How does a small helical protein hold on to a surface where greasy side chains lie right beside charged ones? That was the problem posed by this site on protein frxA from Thermoplasmata. Covering nonpolar groups is generally favorable, but covering a charge costs it its water unless a partner takes over. Every structure here was modelled, so take each effect on binding as a prediction rather than a measurement.

The target sequence was: MQRSRSKTLVITLGNPFMGEDAIGYKIFEMLEGKVKVVHLPDIFRFNNVYEGEENVIFIDAIYSKKIPEGEIIHLKNDEIFYSLRGKCMDAHFLGIGEAIKILREMMDKFPEKIHFIGISCKKFEFGEIRKKVKKETKKAFEKIMEII

The starting minibinder, 91 residues long, was: RRRRRRSREEEEEEIERYEKVIRILEKIVDEAEEEIEELADSKDEEDREELEFYERQLELVRAAINFLKEAAKSFNKTIQKRLNRLLDRIR

Here is the predicted structure of the unmutated complex.
């Protein structure tokens, strides 16, 4: 069966077995069957799944001492690269923005429109996703559906 | 799609872009390994969380290296070997 060109691709990120790092996989489960979505354990596998979609939404847990646990951060395009000051920047947060910069620099094709949705988490240990973060998973799903 | 032959200057620019990214990764690894070494024996919970953050950074670097090796396949074999050698030095 030949698929039509997809307009939007959703990428959920994280290790499904690492507690709050699994929130991306939970969102993947909610989205599966409703939108084009792929779960990746790391963002650098994006090059293997990108098929030229016009919009790409990256979803991941983020660690920040300044952002309340469970709060959702939505960054678009160049906002991702400069990181919102005071909202998601800690001295030790170094990752998704730099990774996306590397991907953009090195990939033959890169989406024209990108979104990053981050869910503020405090733990990356094996275990349950805490109630506050689990509760915000539904809000993240709703935000994703608005963008699509 | 019409393909234009790449000038020597254009090829050199692309290689320099790879080397720039490699240097960024080297700095990230150097900092992360230094912090991990300082934190390795601590039983402080905040230090354990910080250690975990740096370990995740190294996982991201490992993924970036694999991505760069795959992307390097677009060059001829000589340049590919050169770039792979540089990438292999990141530990």
């Amino acid at each position: 069966m030949q698929r039509s060109r997809s307009k939007t691709l959703v990428i959920t990120l994280g290790n499904p077995f690492m507690g709050e790092d699994a929130i991306g996989y939970k969102i993947f489960e909610m989205l599966e069957g409703k939108v084009k979505v792929v779960h990746l354990p790391d963002i650098f596998r994006f090059n293997n799944v990108y098929e030229g979609e016009e919009n790409v939404i990256f979803i991941d847990a983020i660690y920040s001492k300044k952002i309340p646990e469970g709060e959702i951060i939505h960054l678009k395009n160049d906002e991702i690269f400069y990181s919102l000051r005071g909202k998601c920047m800690d001295a030790h947060f170094l990752g998704i923005g730099e990774a996306i910069k590397i991907l953009r620099e090195m990939m033959d094709k890169f989406p024209e429109k990108i979104h990053f949705i981050g869910i503020s988490c405090k733990k990356f240990e094996f275990g349950e996703i805490r109630k506050k973060v689990k509760k915000e998973t539904k809000k993240a799903f709703e935000k994703i559906m608005e963008i699509i | 799609r019409r393909r234009r032959r790449r000038s020597r200057e254009e090829e050199e620019e692309e290689i320099e872009r790879y080397e720039k990214v490699i240097r960024i990764l080297e700095k990230i690894v150097d900092e992360a390994e230094e912090e991990i070494e300082e934190l390795a024996d601590s039983k402080d919970e905040e230090d354990r969380e910080e250690l975990e953050f740096y370990e995740r950074q190294l996982e991201l670097v490992r993924a970036a290296i694999n991505f760069l090796k795959e992307a390097a396949k677009s060059f001829n074999k000589t340049i590919q070997k050169r770039l792979n050698r540089l990438l292999d030095r990141i530990r």

The binder presented two helices. On the first, Arg17 paired with target Glu105, while Tyr18 and Val21 met target Met106 and Ile102. On the second, Leu60, Ala63, Ala64 and Phe67 gathered around target Phe44. Each mutant was made from the best design so far, the incumbent, and judged against it. Mutations were always in the binder.

We began with Ala64 to Ser, and the modelled interface deteriorated. The alanine in the second helix had rested against target Phe44; with serine, the binder could not be placed reliably. A hydroxyl may be unwelcome against that ring, though there were no new contacts to confirm it.

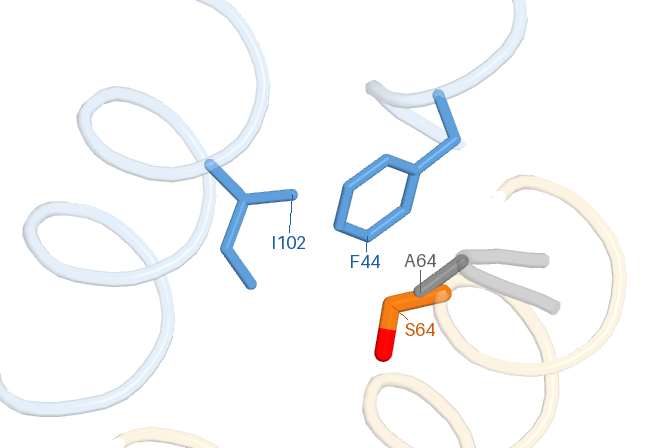
Ala64 to Ser near target Phe44 and Ile102, with the old side chain gray, the new one orange and target residues blue. Each close-up shows one of several predicted models, with close polar atoms joined by dashes; a bond that most other predictions lack is treated as absent in the text.

Leu25 to His came out behind in the prediction. This first-helix leucine had only grazed target Ile102, yet its replacement left the binding arrangement uncertain. Perhaps a polar ring fitted poorly where an aliphatic chain had been.

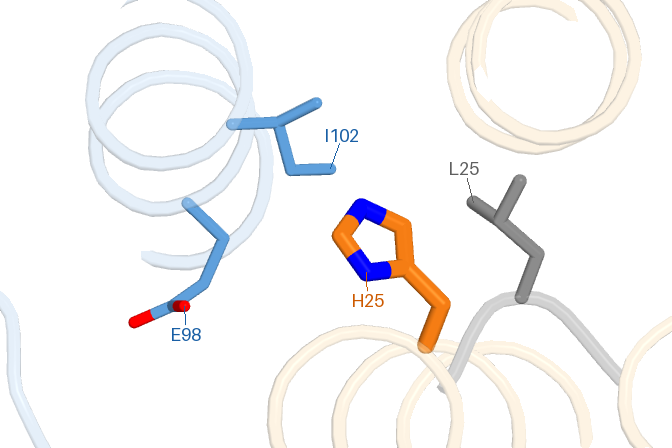
Leu25 to His, with target Glu98 and Ile102.

Phe53 to Ala together with Ala63 to Leu was predicted to improve binding, and this mutant became the incumbent. Both second-helix positions kept their target partners, Phe93 for 53, and Asp42 and Phe44 for 63. The binder shifted, bringing its Tyr54 against target His92 and letting its Gln57 hydrogen-bond to the backbone of target Phe93. Leucine plausibly covered Phe44 better, but neither mutation could be credited alone.

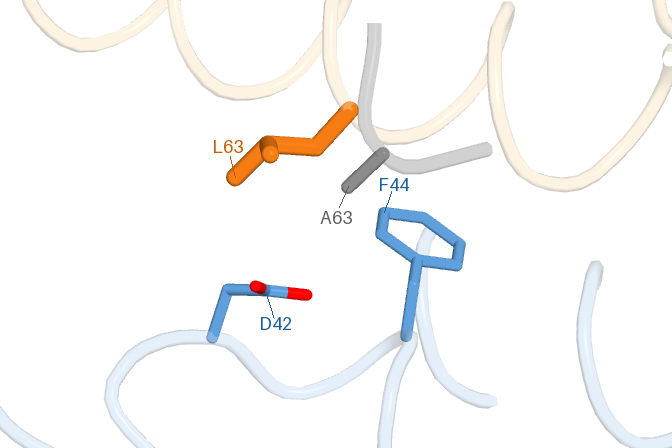
Ala63 to Leu, with target Asp42 and Phe44.

With Leu60 to Met, the modelled interface improved, and the methionine was carried forward. In the incumbent, the leucine had lain against target Leu94; methionine reached Phe44, Gly95 and Ala99. Its long, unbranched chain probably suited the space beside those small residues. The binder moved, giving up contacts at its positions 28, 53 and 54 while its first helix gained some with target Glu105 and Met106.

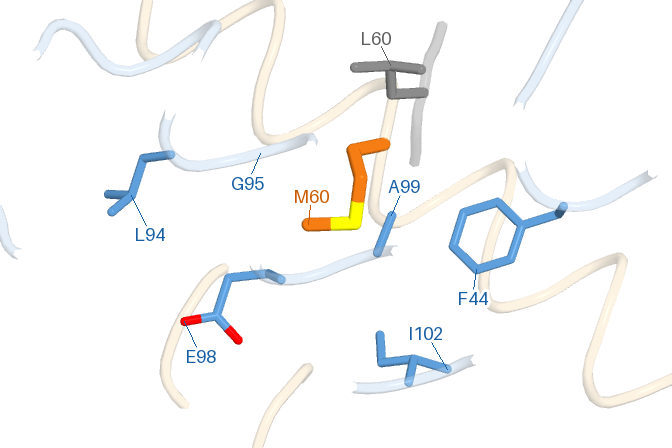
Leu60 to Met, with target Phe44, Leu94, Gly95 and Ala99.

Tyr54 to Lys with Met60 to Phe made the binder far less likely to bind, by the model. Position 54 merely brushed target Ala91 before and after. Phenylalanine touched target Gly95 and Ile96 but lost Phe44 and Ala99. A rigid ring may have been unable to follow methionine's path, although the lysine could have shared the blame.

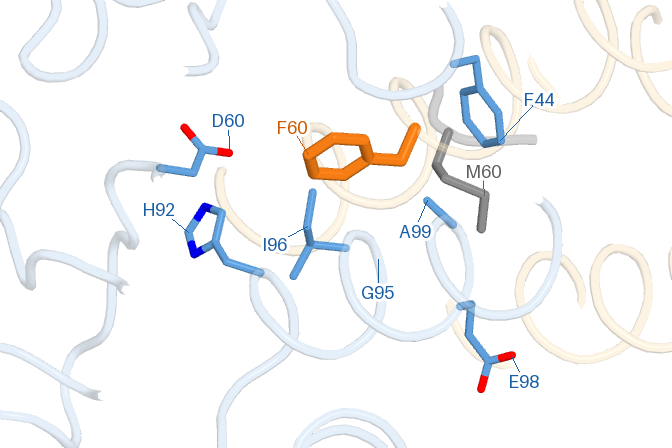
Met60 to Phe, with target Phe44, Gly95, Ile96 and Ala99.

Ala53 to Met left the prediction essentially level, so alanine stayed. The side chain traded target Ala91 for Tyr63. As the binder shifted, its Arg56 exchanged target His92 for Phe124, and its Gln57 met target Leu94. Gains and losses apparently cancelled.

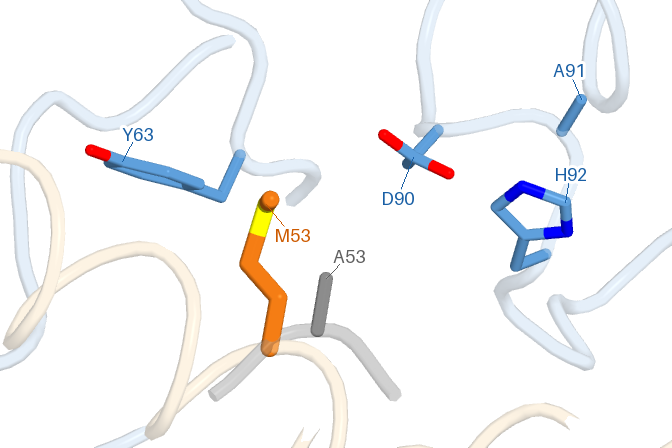
Ala53 to Met, with target Tyr63, Ala91 and His92.

Leu25 to Tyr was predicted to impair binding severely. By now the leucine sat firmly against target Ile102, and tyrosine yielded no dependable complex. Taken with histidine, this suggested that a ring bearing polar atoms was a poor substitute here.

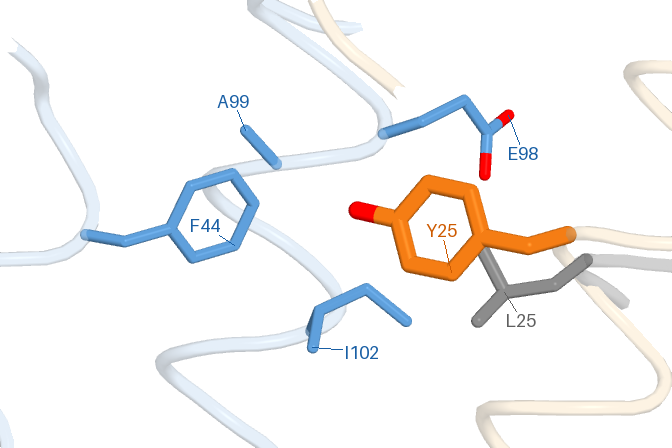
Leu25 to Tyr, with target Phe44, Glu98, Ala99 and Ile102.

The pair Glu46 to Ala and Leu63 to Arg came out behind in the prediction. Alanine removed a second-helix salt bridge to target Lys65. Arginine kept the contacts with target Asp42 and Phe44 and hydrogen-bonded to the backbone of Pro41, while binder Arg17 lost its packing with target Glu105. The new bond evidently did not pay for the lost bridge, a charge beside Phe44, or both.

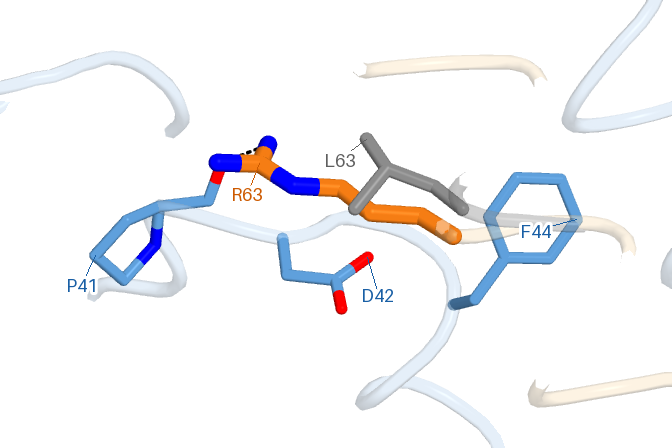
Leu63 to Arg, with target Pro41, Asp42 and Phe44.

When Tyr18 to Val was combined with Met60 to Gln, the modelled interface deteriorated sharply. Valine still touched target Met106, but glutamine only skimmed Ile43, Phe44, Leu94 and Ala99. The binder shifted, its Val21 leaving target Met106 and its Glu45 pairing with target Lys123. Glutamine is about as long as methionine, so its polar amide was a reasonable suspect, though the smaller residue at 18 may also have mattered.

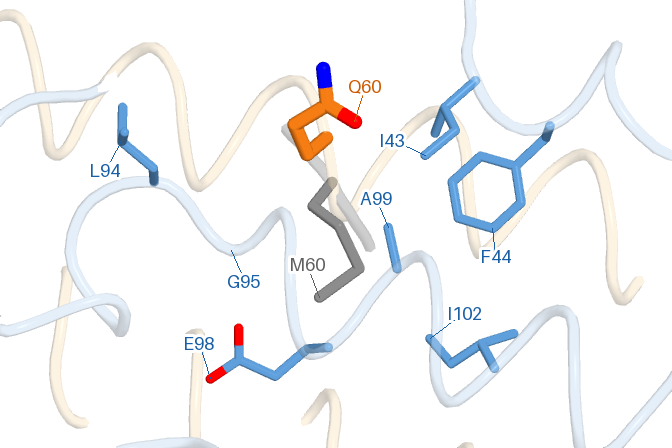
Met60 to Gln, with target Ile43, Phe44, Leu94 and Ala99.

Met60 to Thr, on its own, was less likely to bind, by the model. The short, branched side chain kept target Gly95 but lost Phe44 and Ala99, and binder Ala53 and Arg56 each lost a contact too. Position 60 seemed to need both reach and nonpolar character.

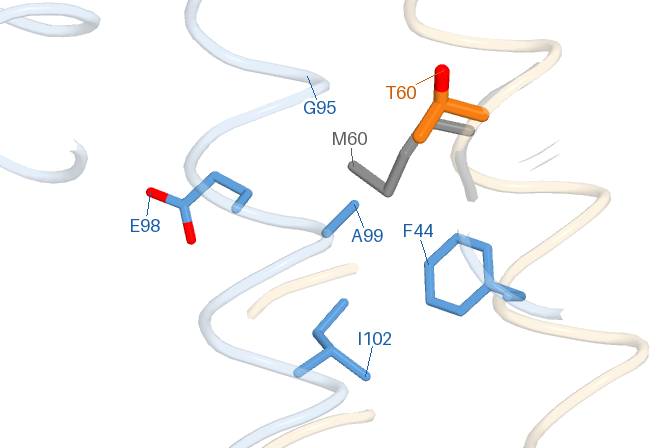
Met60 to Thr, with target Phe44, Gly95 and Ala99.

Arg56 to Asn with Leu63 to Asn was predicted to impair binding. In the second helix, the arginine had lain against target Tyr63 and His92, whereas asparagine found no lasting partner. At 63, asparagine kept target Asp42 but left Phe44, and the binder shifted. Either short amide could have cost useful buried surface.

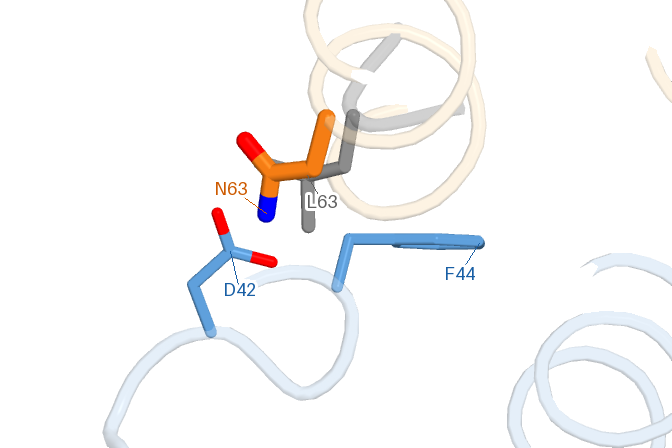
Leu63 to Asn, with target Asp42 and Phe44.

Ile28 to Trp plus Ala64 to Met fell far behind in the prediction. The first-helix isoleucine had touched target Glu98, and the alanine Phe44; with both enlarged, no trustworthy arrangement emerged. Crowding was a plausible cause, but it could not be assigned to either position.

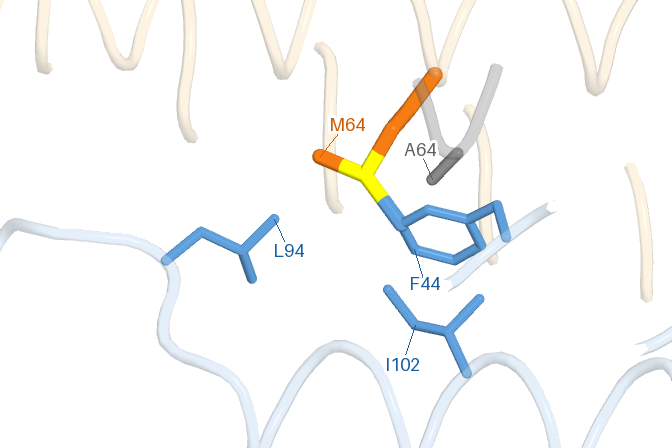
Ala64 to Met, with target Phe44, Leu94 and Ile102.

Arg17 to Lys made the binder more likely to bind, by the model, and gave us a new incumbent. Lysine kept the positive charge and the contact with target Glu105, and also reached Met106, while binder Arg56 let go of target His92. The slimmer side chain may have fitted better where charged and nonpolar surface met.

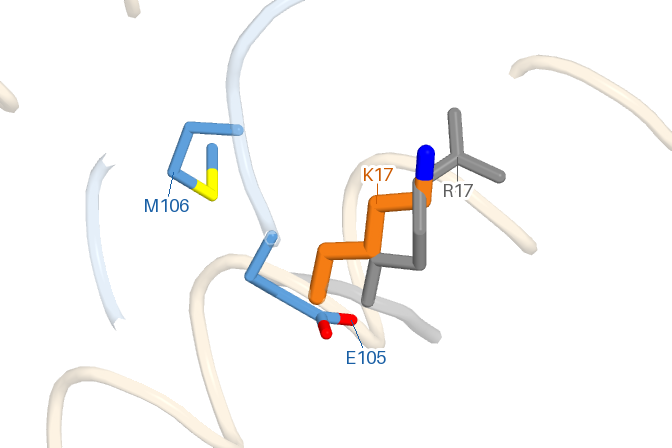
Arg17 to Lys, with target Glu105 and Met106.

Ala64 to Pro caused a large deterioration in the modelled interface. Proline still touched target Phe44 and added Leu94, but the binder shifted and its Met60 lost target Phe44, Gly95 and Ala99. Lacking a backbone amide hydrogen, proline may have distorted the helix a turn away from that methionine.

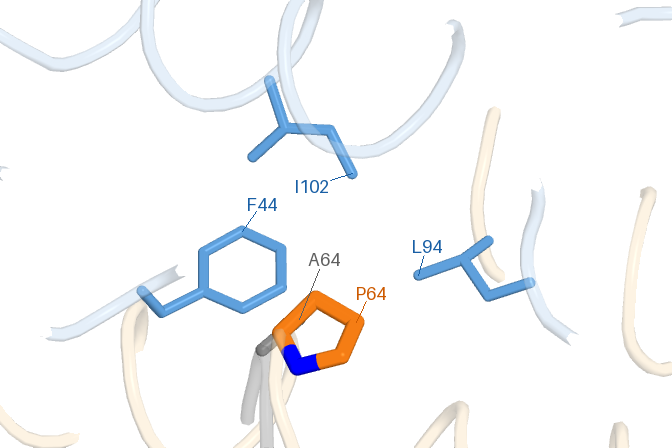
Ala64 to Pro, with target Phe44, Leu94 and Ile102.

Gln57 to Met made no appreciable difference to predicted binding and was not kept. The second-helix glutamine had only grazed target Ala91, Leu94 and Gly95; methionine settled against Leu94. Binder Ala53 gained target His92, but binder Lys17 lost target Met106, perhaps offsetting the extra packing.

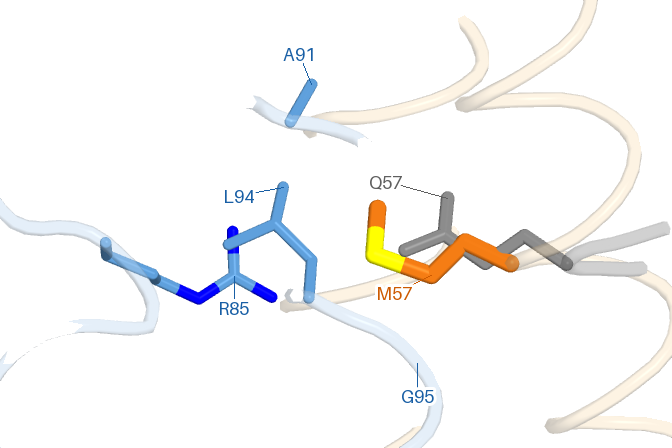
Gln57 to Met, with target Ala91, Leu94 and Gly95.

Arg56 to Ser with Gln57 to Phe came out behind in the prediction. Phenylalanine made fuller contact with target Ala91, Leu94 and Gly95, while position 56 exchanged target Tyr63 for Met18. Binder Phe67 gained target Ile102, and binder Lys17 lost target Met106. Losing the arginine may have outweighed the ring's contribution, but the contacts did not settle it.

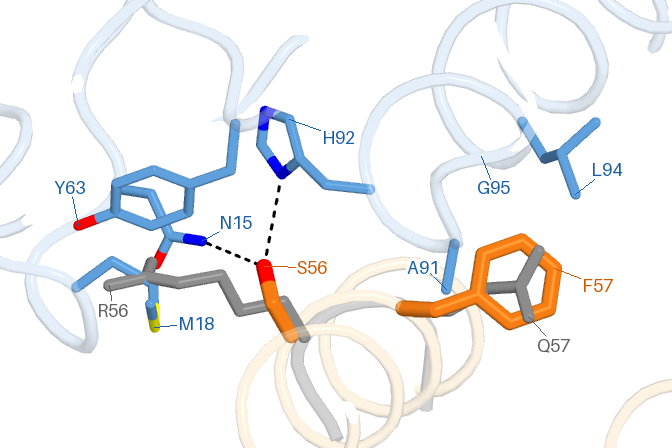
Arg56 to Ser and Gln57 to Phe, with target Met18, Tyr63, Ala91, Leu94 and Gly95.

With Ile28 to Gln and Glu49 to Asp, the modelled interface improved, and both entered the incumbent. Glutamine stayed against target Glu98, arguably a better neighbor for an amide than for a hydrocarbon. In the second helix, position 49 left target Lys65 and formed a salt bridge with Lys123, despite the like charge of Glu125 nearby. The binder shifted so that its Glu45 also paired with Lys123, its Ile24 met target Glu98 and its Glu50 met target Tyr63. Its Lys17 lost target Met106, and its Tyr54 lost target Ala91. Better charge pairing might explain the gain, but the mutations were not tested separately.

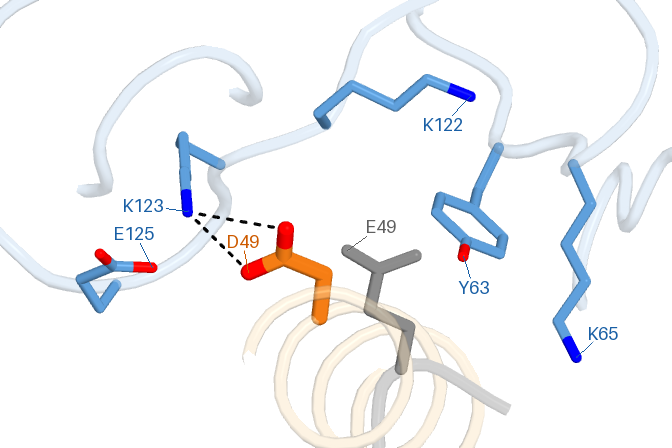
Glu49 to Asp, with target Tyr63, Lys65, Lys123 and Glu125.

Tyr18 to Ala with Lys20 to Arg was predicted to impair binding greatly. Arginine preserved the salt bridge to target Glu105 without lysine's packing, and alanine scarcely reached target Met106. Binder Val21, Ile24 and Leu25 each lost a contact, although Phe67 gained target Ile102. The first helix seemed to have loosened, through either mutation or both.

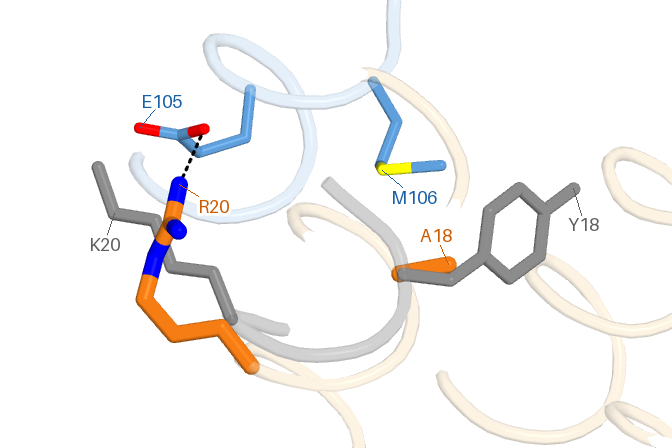
Lys20 to Arg and Tyr18 to Ala, with target Glu105 and Met106.

Tyr54 to His with Arg56 to Ser left the binder less likely to bind, by the model. The tyrosine had lain against target His92 and hydrogen-bonded to it; histidine held no stable contact. The arginine had paired with target Asp21 and touched Phe124, whereas serine only brushed Asn15. The binder shifted, and its Glu50 and Ala53 left target Tyr63. Both replacements were probably too short to maintain the old interactions.

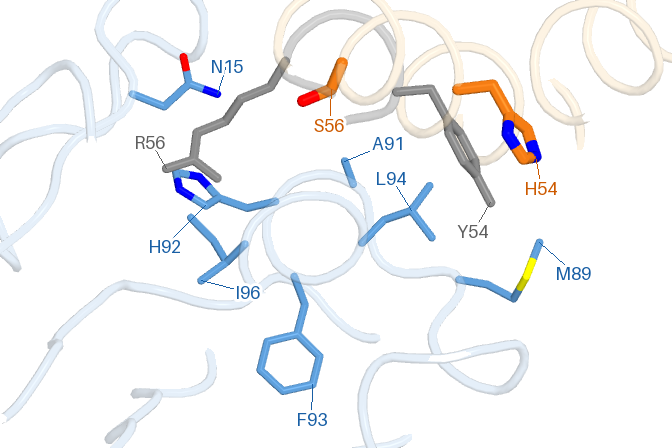
Arg56 to Ser and Tyr54 to His, with target Asn15, Ala91 and His92.

The best design overall therefore carried Arg17 to Lys, Ile28 to Gln, Glu49 to Asp, Phe53 to Ala, Leu60 to Met and Ala63 to Leu. It came out far ahead of the start in the prediction, with a confidently modelled interface.

Its sequence was: RRRRRRSREEEEEEIEKYEKVIRILEKQVDEAEEEIEELADSKDEEDRDELEAYERQLEMVRLAINFLKEAAKSFNKTIQKRLNRLLDRIR

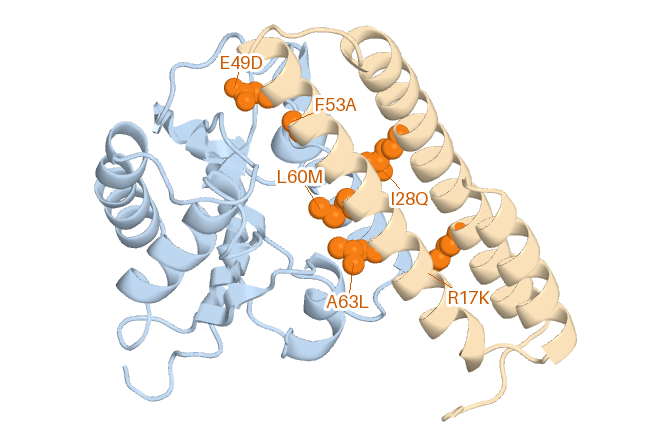
The whole final complex, with the target pale blue, the binder pale orange and side chains that differ from the start as orange spheres.

So what did this target want? The predictions favored a nonpolar center on the second helix: flexible Met60 reaching target Ile43, Gly95, Ile96 and Ala99, with Leu63, a small Ala64 and Phe67 around target Phe44. On the first helix, they favored aliphatic Leu25 against target Ile102 and Lys17 beside Glu105, with Tyr18 and Val21 covering Met106.

Around that center, the favored design matched the target's polar groups: Lys20 with target Glu105, Gln28 with Glu98, Glu45 and Asp49 with Lys123, Glu50 with Lys65, Tyr54 with His92, and Arg56 with Asp21. Support for these came from contacts and paired mutations, so it was less direct.

The predictions argued against serine or proline at 64, histidine or tyrosine at 25, and threonine at 60. More tentatively, they disfavored a ring or amide at 60, polar residues at 63, and shortening Tyr18 or Arg56. Methionine at 53 or 57 brought no predicted benefit, so nonpolar bulk alone was not enough; its shape and position had to suit the target.